Client: My target is beta-hydroxyacyl-ACP dehydratase from Dysosmobacter sp.: MLLIDEVNELIPGQRITATFWVDPAREIFKGHCPGAPVLPGVYTMEATAQATDLVLMTKPAYADKVPLFLGINNVKFRKKILPGDTLEIHAELLSERAKKAIATCKCAVYTAGDLAAETGVTIAMR

The starting design is a 79-residue minibinder: QQFRPPIKFKDPKLEAEALLALIRALEKLGLSFGDKHRKKRESILDKAEEAKRKDPGSEDAVRELRRLAREAHRLAKAQ

How does it sit?

Consultant: All structures and binding outcomes here are computed, not measured. The binder's first helix lies against target Val7, Leu10, Pro12, Leu54, Met57 and Thr58, with Phe33 reaching target Met1 and Leu2. From its third helix, His73 and Lys77 hydrogen-bond to the target's backbone.

Client: The first step changes the binder's leucine 22 to tyrosine and lysine 77 to methionine. Leu22 touches target Val7 and Leu10, while Lys77 bonds to target Leu2 and forms a salt bridge with Asp5. What happens to binding?

Consultant: It is predicted to become far weaker, with no reliable placement on the target. Methionine cannot form that salt bridge and tyrosine may crowd the helix face, but either could be responsible.

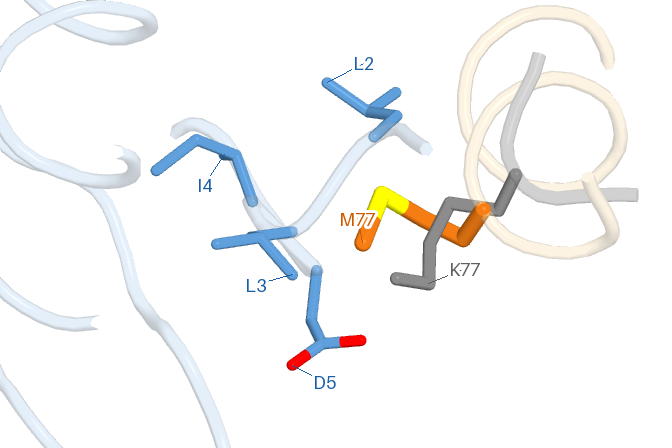
Lysine 77 to methionine, overlaid on the earlier pose near target Leu2 to Asp5, with the old side chain gray, the new orange and the target blue. Each close-up shows one of several predicted models, with close polar atoms joined by dashes; only those that persist from model to model count as bonds in the text.

Client: Characterise proline 6 to valine with phenylalanine 9 to glutamine. Both are in the binder's opening loop, where Pro6 has no lasting contact and Phe9 grazes target Leu10.

Consultant: Improved binding is predicted, and this becomes the parent sequence. Val6 makes backbone hydrogen bonds with target Val7 and Leu10 and rests on Asn8, while Gln9 brushes target Pro12. Binder Phe3 also settles onto target Glu6 and Val7. Unlike proline, valine has a backbone NH, which may help the loop pair with the target's strand, though Gln9 could contribute too.

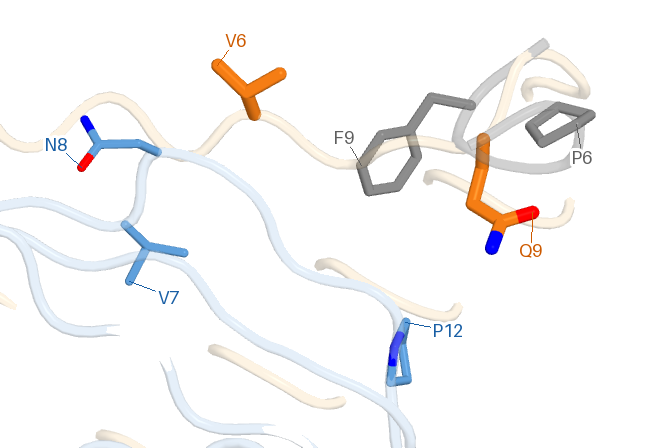
Proline 6 to valine and phenylalanine 9 to glutamine, near target Val7, Asn8 and Pro12.

Client: Do glutamate 15 to arginine and lysine 52 to tyrosine improve recognition? They sit in the first and second helices, without steady target contact.

Consultant: No, predicted recognition worsens. Neither new residue engages the target, yet binder Val6 loses its bond to target Val7. Any effect is presumably indirect.

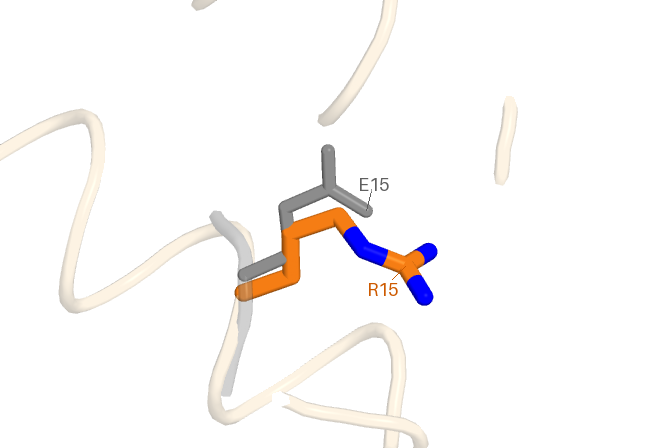
Glutamate 15 to arginine, with no target residue close enough to draw.

Client: Should serine 43 to alanine, at a second-helix position off the interface, be avoided?

Consultant: Not necessarily; it is about neutral in the predictions. Ala43 also stays off the target, and although binder Lys77 gains contact with target Asp5, the parent sequence stands.

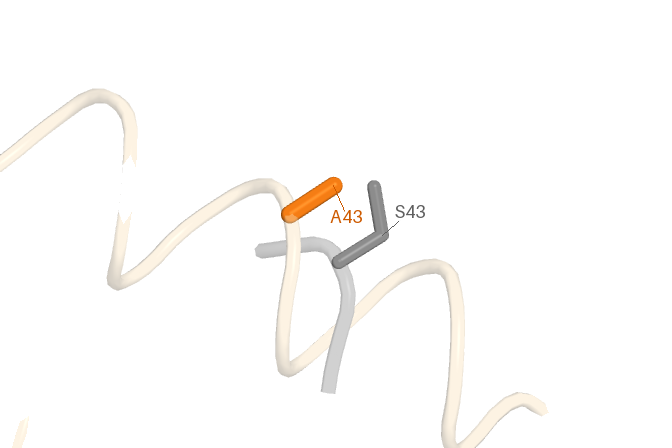
Serine 43 to alanine, with no target residue nearby.

Client: What follows if serine 43 to alanine comes with alanine 72 to methionine, in the third helix? Neither original residue contacts the target.

Consultant: Predicted binding becomes stronger, and both join the parent sequence. Neither new side chain engages the target. Since Ala43 alone is neutral, Met72 or the combination seems responsible, perhaps through better packing within the binder.

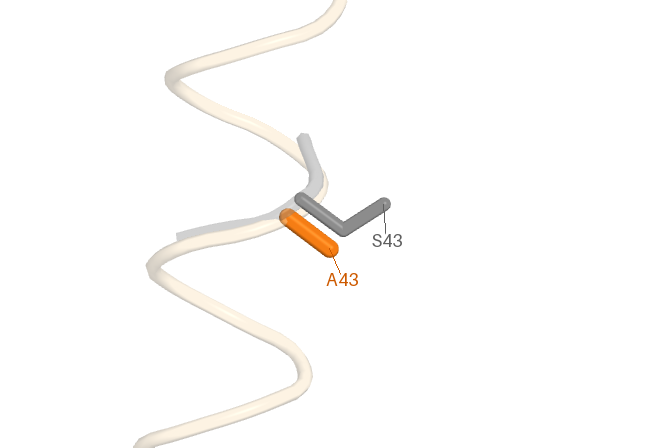
Serine 43 to alanine, shown without target residues because none is close.

Client: How would you describe arginine 66 to methionine, another third-helix position without target contact?

Consultant: Binding is expected to be impaired. Met66 makes no contact either, but the loop loses backbone bonds from Arg4 to target Glu6 and from Val6 to target Val7. The contacts don't reveal why.

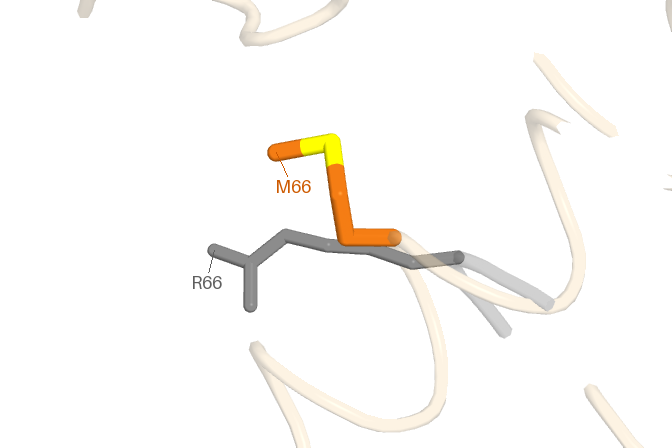
Arginine 66 to methionine, with no target residue in range.

Client: Is recognition better with glutamine 2 to arginine and lysine 8 to leucine? In the loop, Gln2 skims target Glu6, while Lys8 lies on target Glu9 and Ile11 and pairs with Leu10's backbone.

Consultant: No, it is modelled as worse. Arg2 only grazes target Asp5 and Glu6, Leu8 keeps just target Glu9, and the loop's bonds to target Leu10 disappear. Lysine's positive charge may suit the acidic Glu9, but the replacements aren't separated.

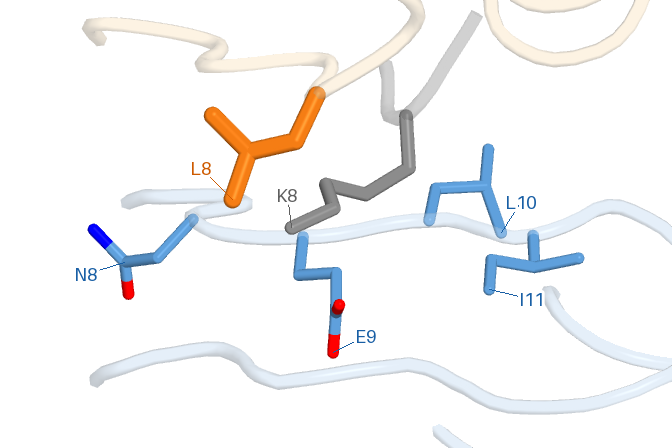
Lysine 8 to leucine, beside target Asn8, Glu9, Leu10 and Ile11.

Client: Should I avoid proline 5 to tryptophan with leucine 29 to asparagine? The loop's Pro5 touches target Val7, and the first helix's Leu29 touches target Asp53, Leu54 and Met57.

Consultant: Yes, predicted binding drops sharply, leaving no dependable pose. Asparagine puts a polar group on a largely hydrophobic patch, and tryptophan swaps a compact, rigid residue for a bulky one. Either might disrupt the fit.

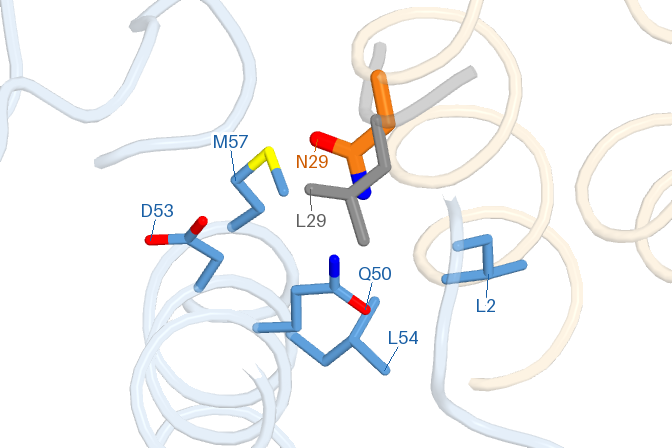
Leucine 29 to asparagine, overlaid on the earlier pose near target Asp53, Leu54 and Met57.

Client: His73 hydrogen-bonds to the backbone of target Ile4 and leans on Asp5. What consequence does histidine 73 to isoleucine have?

Consultant: Essentially none is predicted, so the parent sequence stays. Ile73 lies against target Leu2 and Asp5, and binder Leu22 and Leu26 gain hydrophobic contacts while the loop sheds some of its own. The new packing may offset the lost bonds.

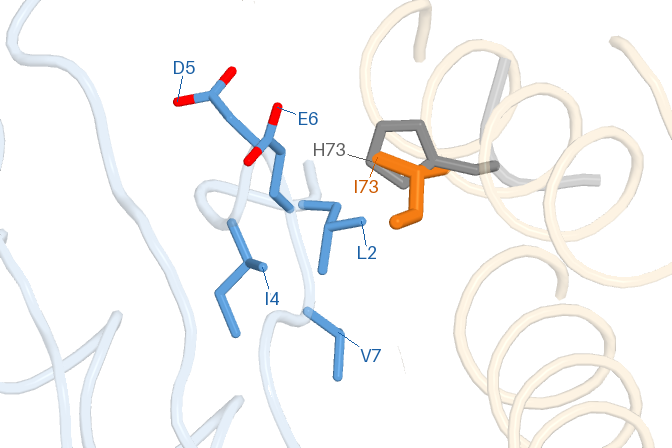
Histidine 73 to isoleucine, near target Leu2, Ile4 and Asp5.

Client: Characterise phenylalanine 3 to methionine with alanine 25 to phenylalanine. Phe3 covers target Asp5, Glu6 and Val7, and Ala25, in the first helix, meets target Met57.

Consultant: Binding is computed to be severely impaired, and no convincing pose emerges. The loop loses a flat ring, while the helix gains one where there may be little room. Their shares of the loss are unclear.

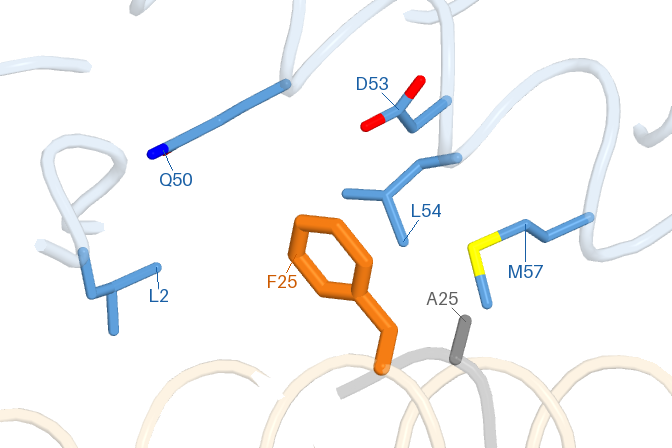
Alanine 25 to phenylalanine, facing target Asp53, Leu54 and Met57.

Client: Does phenylalanine 3 to tryptophan, at that same site, improve recognition alongside isoleucine 7 to methionine? The loop's Ile7 rests on target Leu10.

Consultant: No, predicted recognition declines. Trp3 only brushes target Glu6, and Met7 only grazes target Asn8 and Ile11. The loop also loses backbone bonds, suggesting that these shapes fit less well, singly or together.

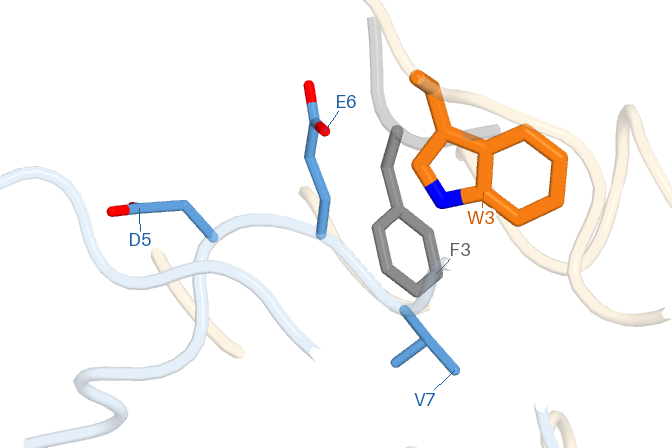
Phenylalanine 3 to tryptophan, by target Asp5, Glu6 and Val7.

Client: Arg4, in the loop, bonds through its backbone to target Glu6. Is arginine 4 to alanine one to avoid?

Consultant: Yes, modelled binding falls steeply, with no trustworthy placement. Alanine could make the same backbone bond, so that contact doesn't explain it. Arginine may shape the loop or provide attraction to this acidic strand.

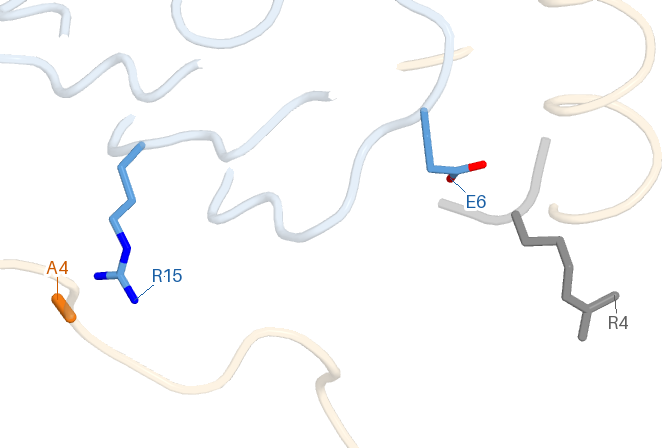
Arginine 4 to alanine, overlaid on the earlier pose near target Glu6 and Arg15.

Client: What do valine 6 to isoleucine and leucine 26 to methionine do? Val6 pairs with target Val7 and Leu10 and touches Asn8; Leu26, in the first helix, skims target Leu2 and Leu54.

Consultant: Predicted binding becomes much weaker. The binder shifts, Ile6 meets target Glu9 instead, Met26 has no lasting contact, and the loop's backbone pairing is lost. The fit seems sensitive even to conservative replacements, though I can't single one out.

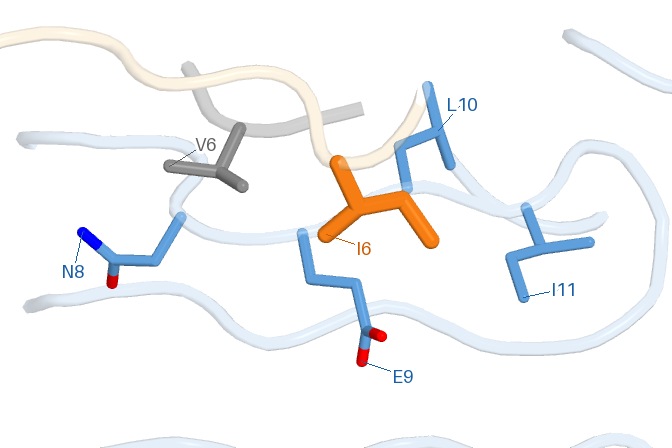
Valine 6 to isoleucine, near target Asn8, Glu9, Leu10 and Ile11.

Client: Characterise phenylalanine 3 to leucine alone, again starting from the ring on target Asp5, Glu6 and Val7.

Consultant: Greatly impaired binding is predicted. Leu3 has no steady contact, and binder Val6 loses its bond to target Leu10. Phenylalanine's size and flatness probably help seat the loop, consistent with the variants carrying methionine or tryptophan here.

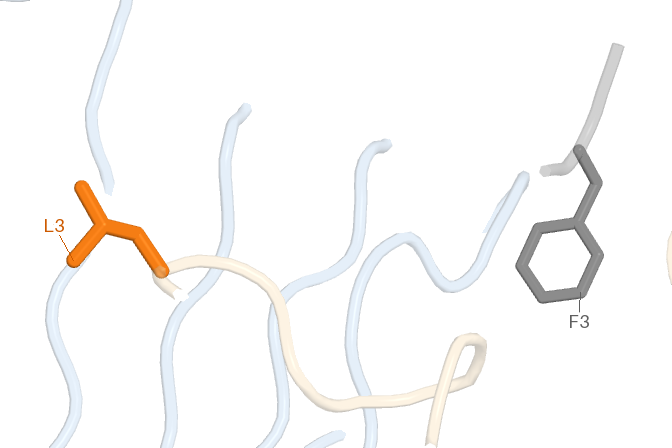
Phenylalanine 3 to leucine, with no target residue near enough to show.

Client: Do lysine 8 to isoleucine and histidine 73 to aspartate aid recognition? Lys8 engages target Glu9, Leu10 and Ile11, and His73 target Ile4 and Asp5.

Consultant: No, it is expected to worsen greatly. Ile8 merely brushes target Asn8 and Glu9, Asp73 hardly reaches target Leu2 and Ile4, and loop bonds are lost. Both replacements make the binder more negative beside an acidic strand, a plausible shared cause.

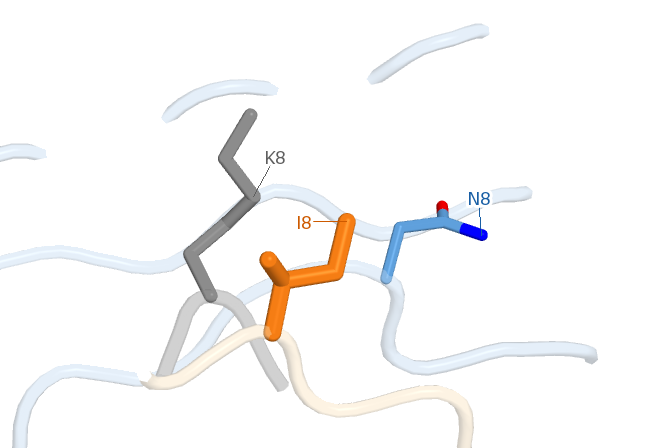
Lysine 8 to isoleucine, near target Asn8.

Client: Should leucine 29 to tyrosine be avoided? Leu29 sits on target Asp53, Leu54 and Met57.

Consultant: Yes, predicted binding drops. Tyr29 hydrogen-bonds to target Asp53 and touches Leu2 and Met57, but leaves Leu54. Meanwhile the loop loses bonds to target Glu6 and Leu10, so the larger ring may nudge the binder out of position.

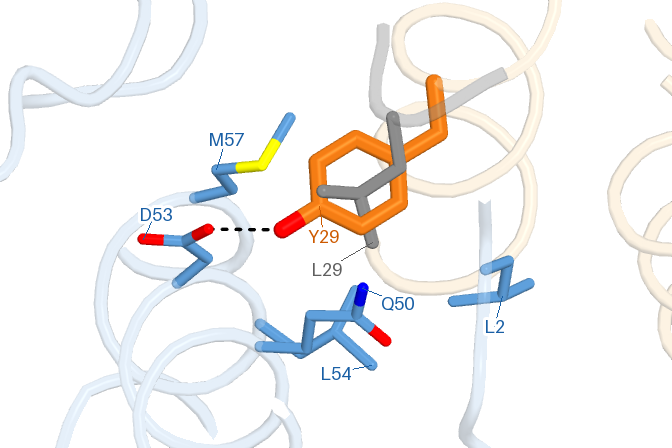
Leucine 29 to tyrosine, among target Leu2, Asp53, Leu54 and Met57.

Client: What is the effect of glutamate 27 to aspartate, at a first-helix position with no steady target contact?

Consultant: Binding becomes stronger in the predictions, making this the parent sequence. Asp27 keeps the charge on a shorter side chain and stays off the target, so the contacts leave the gain unexplained.

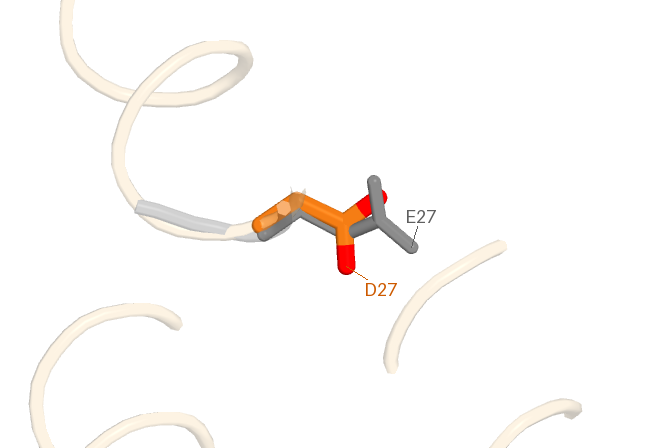
Glutamate 27 to aspartate, with no target residue close by.

Client: How does leucine 29 to tyrosine fare in this parent sequence, where Leu29 touches target Leu2, Gln50 and Leu54?

Consultant: Predicted binding is impaired again. Tyr29 bonds to target Asp53 but gives up Leu54, and binder Val6 loses its bond to target Leu10. The new hydrogen bond apparently cannot repay the disturbed fit.

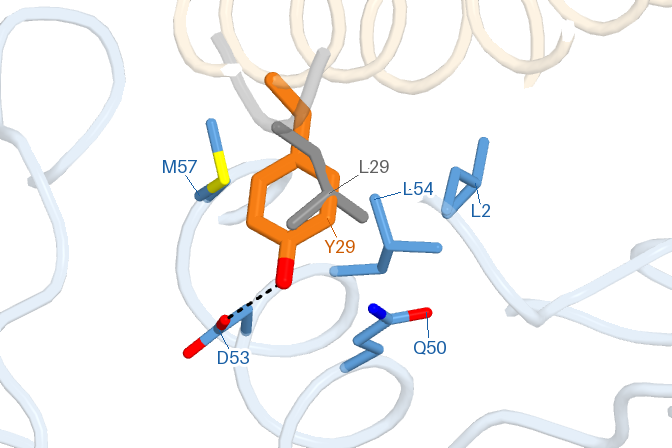
Leucine 29 to tyrosine, near target Leu2, Gln50, Asp53, Leu54 and Met57.

Client: Do isoleucine 7 to tyrosine and leucine 22 to tyrosine improve recognition? Both original residues lie against target Leu10.

Consultant: No, modelled recognition is far worse. Both tyrosines retain that contact, and Tyr22 adds target Val7 and Leu54, but binder Phe3, Val6 and Lys8 each lose packing. The added bulk may displace the loop, though neither tyrosine is tested alone.

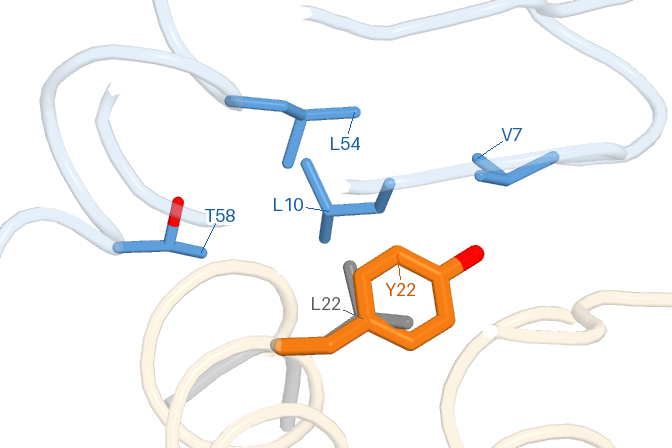
Leucine 22 to tyrosine, among target Val7, Leu10, Leu54 and Thr58.

Client: Which design is best overall?

Consultant: The one carrying Val6, Gln9, Asp27, Ala43 and Met72. It has a confidently modelled interface and is predicted to bind far better than the start: QQFRPVIKQKDPKLEAEALLALIRALDKLGLSFGDKHRKKREAILDKAEEAKRKDPGSEDAVRELRRLAREMHRLAKAQ

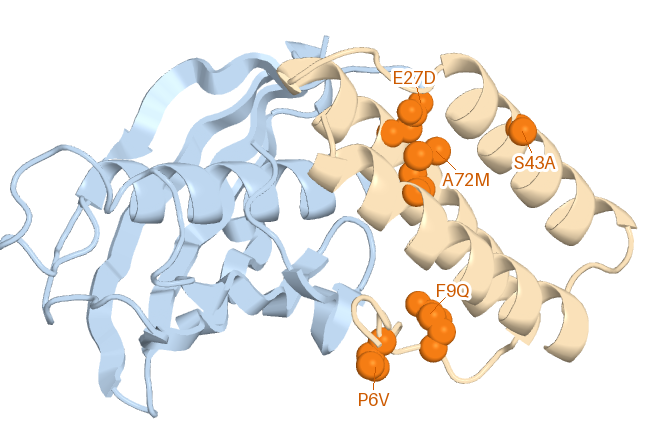
The final complex, with the target pale blue, the binder pale orange and the changed side chains as orange spheres.

Client: What does this target want from a binder?

Consultant: The predictions favor a loop that pairs with the target's strand from Glu6 to Leu10. Binder Phe3 and Arg4 have the clearest support, since replacing either alone is very costly. Compact Pro5, Val6 and Ile7 accompany them, and Lys8 forms a salt bridge with target Glu9.

On the first helix, they favor small Ala25 against target Met57 and aliphatic Leu22 and Leu29 against target Leu10 and Leu54, with Phe33 covering target Met1 and Leu2. On the third, Lys77 complements target Asp5, and position 73 accepts histidine or isoleucine. Away from the interface, Asp27 and probably Met72 help.

They disfavor tyrosine at 29 and losing Arg66. Less certainly, because those replacements come in pairs, they disfavor bulky rings at 5, 7, 22 and 25, asparagine at 29, aspartate at 73 and removing the lysines at 8 and 77. Extra helix contacts generally fail to pay when they cost the loop its hold.